The target was translationally controlled tumor protein 2: MLVYQDILTGDELLSDSFPYKEIENGMLWEVEGKNPSGEEGGEDEGVDDQAVKVVDIIDTFRLQEQPSFDKKQFVMFMKRYIKQLSPKLDSENQELFKKHIESATKFLMSKLKDFQFFVGESMEGEEGSLVFAYYREGATDPTFLYLAYGLKEIKC

The starting binder was a nanobody of 125 residues: QVQLVESGGGLVQAGGSLRLSCAASGSTSSIQIYGWYRQAPGKQRELVAAIDSDGSTLYADSVKGRFTISRGNAKNTVYLQMNSLSVEDTAVYYCAAADNVFFFLALFEEAYDYWGQGTQVTVSS

The site was a helical surface where the target's nonpolar V75, I82, I101 and M109 lay among charged residues, mostly lysines. The nanobody met it through CDR3, with F102, F104, L105 and F108 providing hydrophobic packing and D113 forming a salt bridge to target K79. Numbering is sequential along each chain and follows no antibody scheme. All structures and binding outcomes here were computed predictions, not measurements.

## Step 1: F102L+F104M+L105Y

Binder F102 had rested against target I82, I101, E102 and T105, F104 against target E102, T105, K106 and M109, and L105 against target V75 and M109. The predicted binding outlook was strongly negative. The variant could not be placed reliably, which suggested that hydrophobic character without matching shape was insufficient. The starting design remained the incumbent, the best so far.

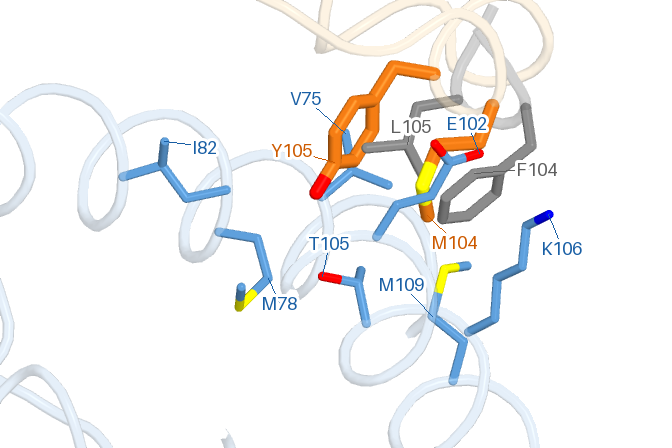
F104M+L105Y laid onto the earlier pose near target V75, E102 and M109, with old side chains gray, new ones orange and target residues blue. The close-ups each come from a single predicted structure, whose polar contacts are dashed; only those that persist from model to model count as bonds in the text.

## Step 2: D99Y+N100F+F104N+F108P

Binder D99 and N100 had only grazed target K79, while F104 and F108 shared target M109, and F108 also met target K71 and V75. The model expected binding to fall sharply, and the set was dropped. No dependable pose emerged, plausibly because two packing rings were gone and proline constrained the loop.

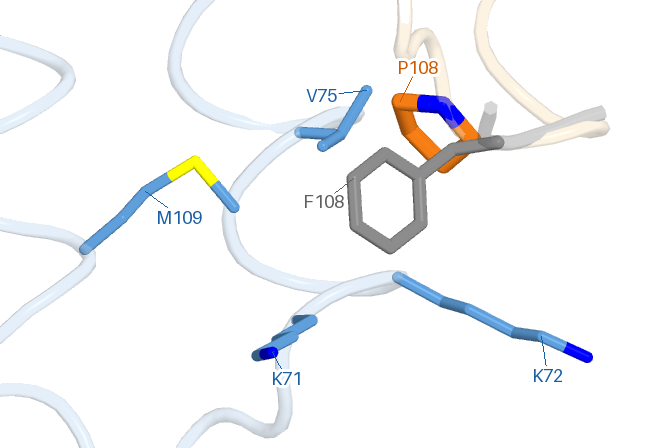
F108P overlaid on the earlier pose beside target K71, K72, V75 and M109.

## Step 3: F102L+F104P+D113Y

These substitutions replaced both rings lying on target E102 and T105, along with the acid paired with target K79. The prediction flagged the variant as probably far looser than the incumbent, which stayed. Its placement was uncertain, and lost packing, lost charge or a distorted backbone could each have contributed.

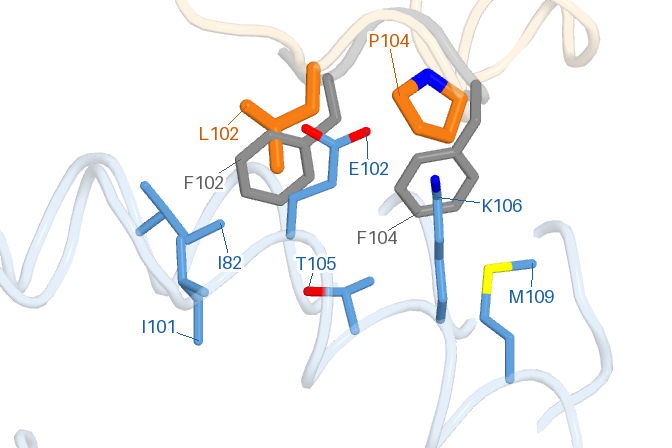
F102L+F104P on the earlier pose, with target I82, I101, E102 and M109.

## Step 4: A98W

Binder A98, early in CDR3, had made no steady target contact. The computed outlook for A98W was negative, so alanine stayed. With no reliable pose, contacts could not explain the result, though tryptophan may have crowded the loop's base.

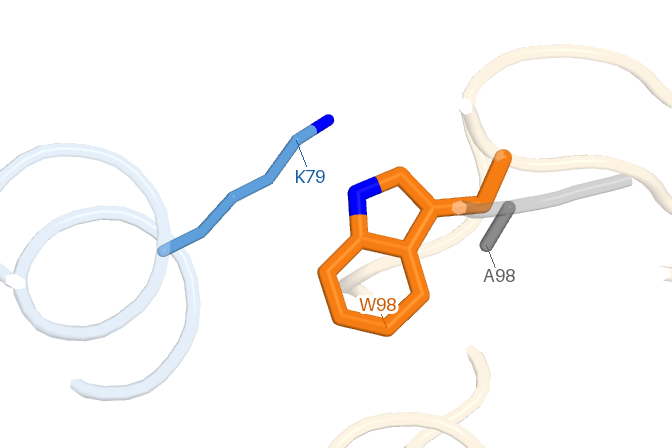
A98W beside target K79.

## Step 5: F104R+F108M+D113Q

Binder F104 and F108 had both packed against target M109, and D113 had paired with target K79. The model expected binding to drop steeply, and the incumbent stood. The complex was poorly defined. Adding arginine and removing an acid may have suited the lysine-rich surface badly, on top of the loss of both rings.

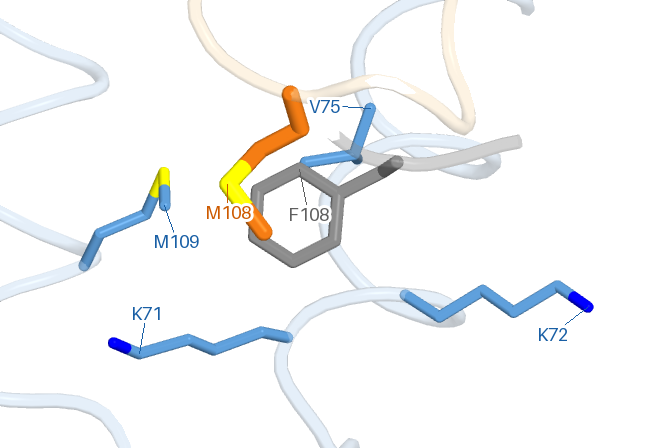
F108M with target K71, K72, V75 and M109.

## Step 6: F102W+F108V+E110D+D113E

Binder F102 had lain by target I82 and I101, F108 by target V75, E110 by target K72 and M76, and D113 by target K79. This set was predicted to be much looser and was discarded. No convincing pose was found. Each substitution kept its broad chemical class, so side-chain size and reach probably mattered.

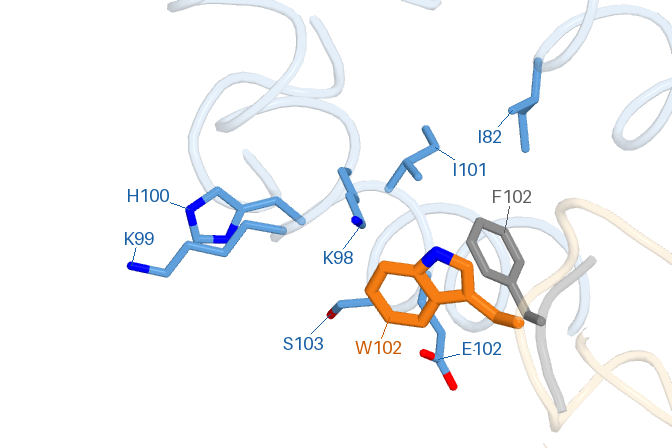
F102W superimposed on the earlier pose near target I82, K98, I101 and E102.

## Step 7: L107Q

Binder L107 sat in CDR3 without a lasting target contact. The predicted outlook was strongly positive, and L107Q entered the incumbent.

Q107 had no steady contact in this model either. Elsewhere, binder N100 gained packing on target K83, the F104 backbone a hydrogen bond to target E102, and E110 a salt bridge to target K72. Replacing an unengaged hydrophobic side chain with a polar one may have favored a better-fitting loop shape.

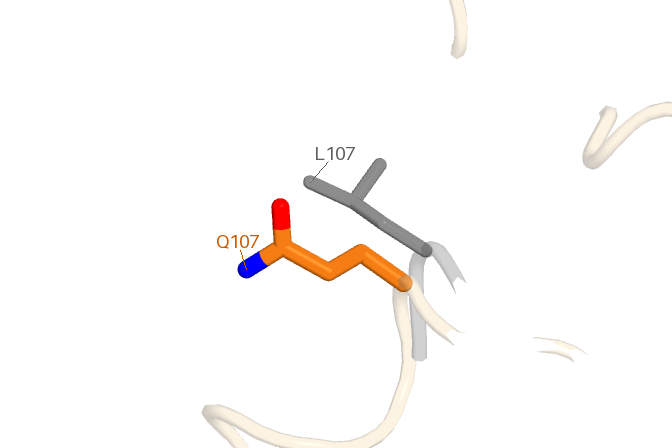
L107Q, with no target residue near enough to draw.

## Step 8: D99E+F104Y+F108Y+A111D

Binder D99 and A111 had made backbone hydrogen bonds to target K79, with D99 adding a salt bridge, while F104 and F108 flanked target M109. The model expected binding to fall heavily, and nothing was kept. Without a trustworthy pose, the cause could not be traced to any one substitution.

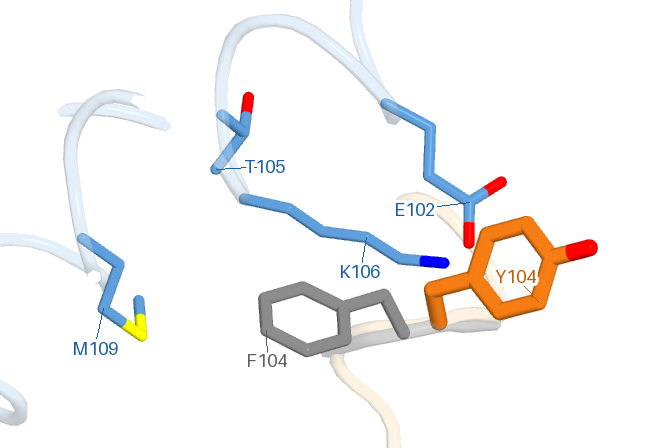
F104Y laid onto the earlier pose by target E102, T105, K106 and M109.

## Step 9: V101D

Binder V101 had only brushed target K79. V101D was flagged as probably indistinguishable from the incumbent in predicted binding and was not adopted.

D101 just reached target K98. Nearby, binder D99 gained a salt bridge to target K83 but lost its backbone bond to target K79, and binder N100 and F102 each changed a packing partner. The gains and losses apparently canceled.

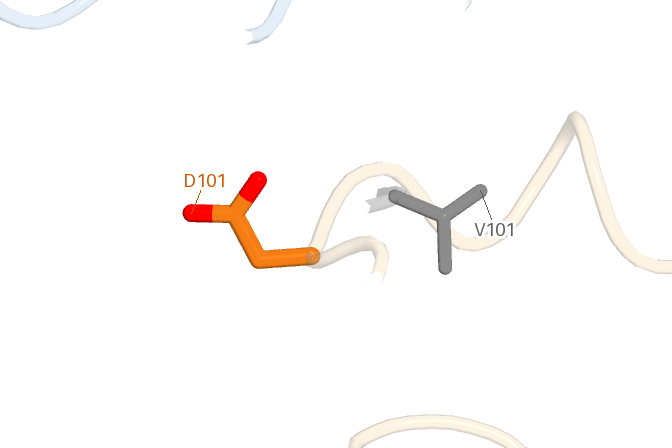
V101D with the old binder laid onto the new pose and no target residue close enough to show.

## Step 10: F104T

Binder F104 had spanned target E102, T105, K106 and M109. The modeled outlook was strongly negative, so phenylalanine stayed.

T104 kept the backbone bond to target E102 and added another hydrogen bond there, but no longer reached target T105 or M109. This lone substitution suggested that the ring's broad packing was worth more than an extra polar bond.

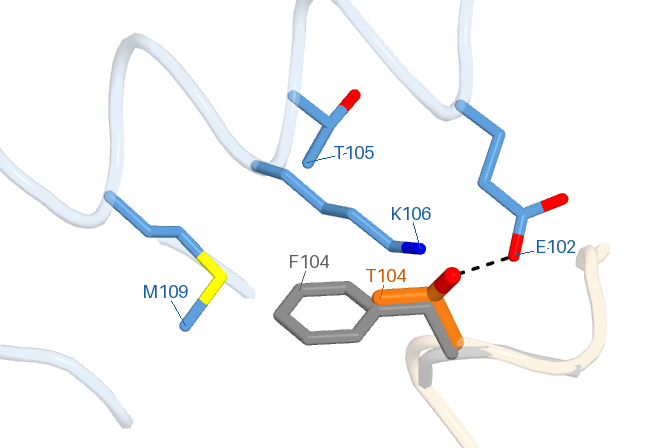
F104T against target E102, T105, K106 and M109.

## Step 11: A98L+V101D+F102Y

Binder A98 and V101 had skimmed target K79, and F102 had covered target I82, I101, E102 and T105. The model expected binding to rise, and all three substitutions were carried forward.

L98 packed against target K79, while D101 and D99 formed salt bridges to target K98 and K83, respectively. Y102 nestled among target I82, F97, K98 and I101 and hydrogen-bonded to target S86, a fitting role for a ring with a polar tip. Since V101D alone had been neutral, the gain probably required at least one of its companions.

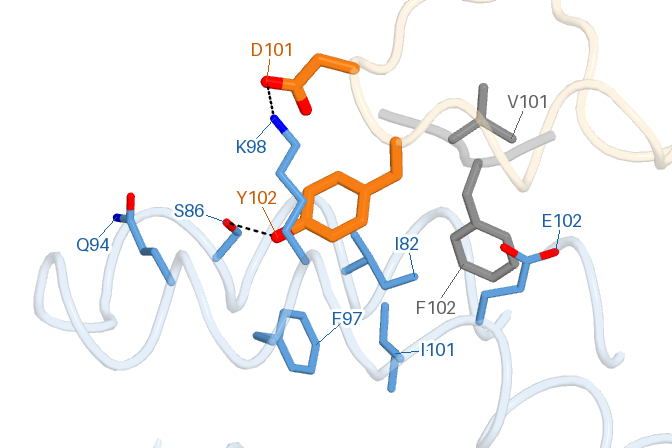
V101D+F102Y among target I82, S86, F97, K98 and I101.

## Step 12: L98F+Y102A+Q107T

Binder L98 had leaned on target K79, Y102 had filled the patch around target I82 and S86, and Q107 had come to hydrogen-bond with target E102 and K106. The prediction marked this set as far looser than the incumbent, which held.

F98 still met target K79, but A102 retained only target I82, and T107 had no steady partner. The missing ring and hydrogen bonds were the likely costs.

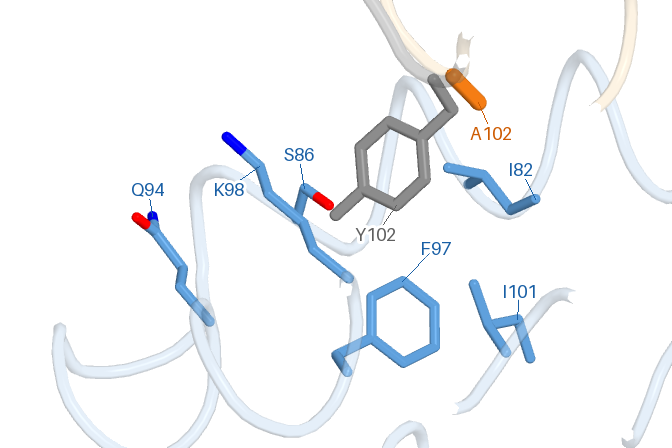
Y102A with target I82, S86, F97, K98 and I101.

## Step 13: D52L+N100T+F103L+F108Y

Binder D52, in CDR2, and F103 had lacked steady contacts. N100 had lightly touched target K79, I82 and K83, and F108 had covered target K71, V75 and M109. The predicted outlook was positive, and this variant became the incumbent.

Y108 kept the same partners, and the other three made no steady contact, so the contacts did not explain the gain.

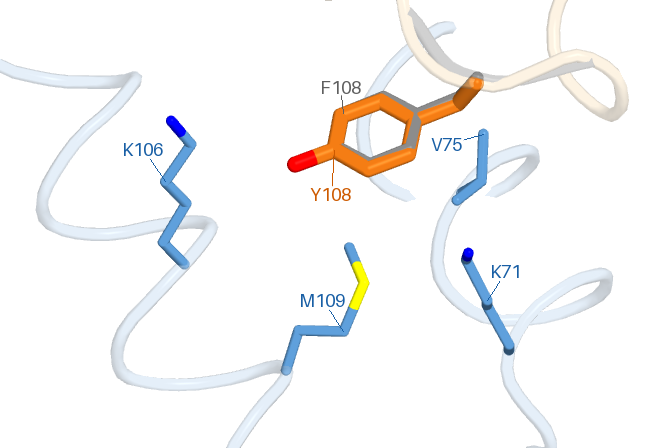
F108Y beside target K71, V75, K106 and M109.

## Step 14: L105Y+E110Y+D113Y

Binder L105 had packed against target K79, D113 had paired with that lysine, and E110 had lain along target K71, K72 and V75. The model expected binding to fall sharply, and the set was rejected.

Y105 reached target V75, M78, K79 and I82, but Y110 lost target K71 and Y113 disengaged. Binder Y102 also left target F97, and F104 left target I82 and I101. The added bulk may have unseated these rings while two acids facing lysines were lost.

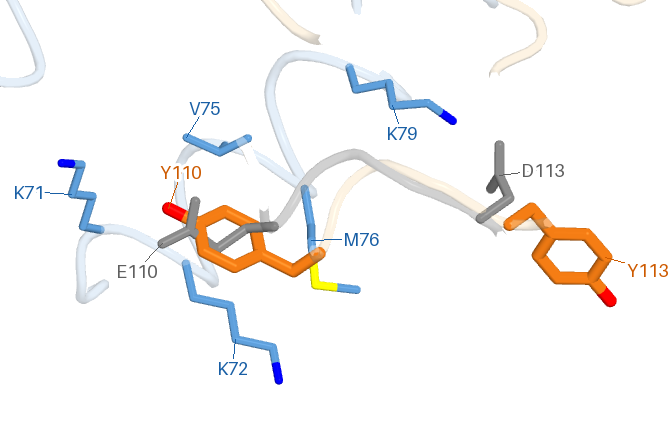
E110Y+D113Y near target K71, K72, V75, M76 and K79.

## Step 15: D99E+D101Y+Y102L+E110Q

Binder D99 and D101 had paired with target K83 and K98, Y102 had bonded to target S86, and E110 had touched target K71, K72 and V75. The variant was flagged as probably looser in the model, and the incumbent stayed.

The pose shifted. E99 kept its salt bridge, and Y101 took over the bond to target S86 but could not form a salt bridge with target K98. L102 lay toward target E102 and T105, and Q110 kept only target K72. The relocated tyrosine probably made up for only part of what was lost.

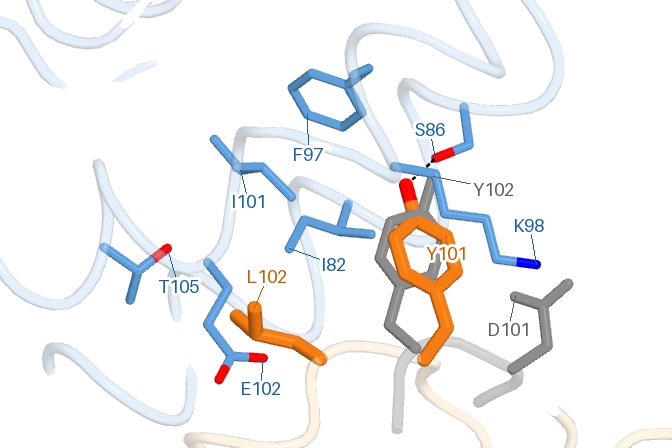
D101Y+Y102L among target I82, S86, K98, I101 and T105.

## The resulting design

The best design carried D52L+A98L+N100T+V101D+F102Y+F103L+L107Q+F108Y and was predicted to bind far better than the start, with a confidently modeled interface.

Its sequence was: QVQLVESGGGLVQAGGSLRLSCAASGSTSSIQIYGWYRQAPGKQRELVAAILSDGSTLYADSVKGRFTISRGNAKNTVYLQMNSLSVEDTAVYYCAALDTDYLFLAQYEEAYDYWGQGTQVTVSS

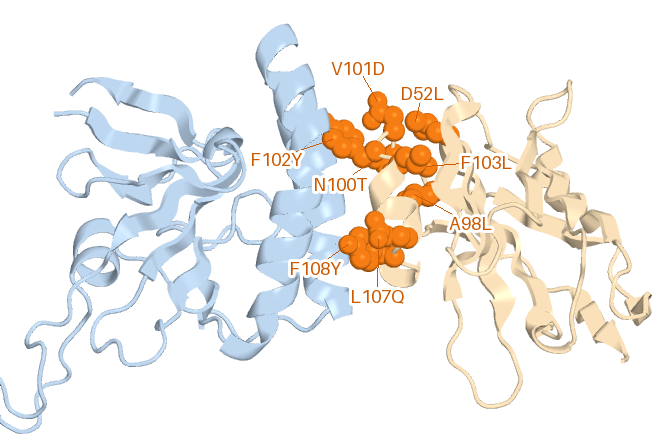
The whole final complex, with the target pale blue, the binder pale orange and side chains that differ from the start as orange spheres.

The predictions favored a CDR3 that laid aromatic rings on the target's nonpolar patches: tyrosine at binder position 102 by target I82 and S86, phenylalanine at 104 by target I101 and T105, and tyrosine or phenylalanine at 108 by target V75 and M109. Of these, only position 104 was tested alone.

Around the rings, they favored acids facing lysines, with binder D99, D101 and D113 paired to target K83, K98 and K79, and E110 beside target K71 and K72. Binder L98, L105 and the A111 backbone also held target K79, and glutamine was preferred to leucine at binder position 107. They disfavored tryptophan at binder position 98, a small polar residue at 104, and combinations that stripped away the interface rings or neutralized those acids.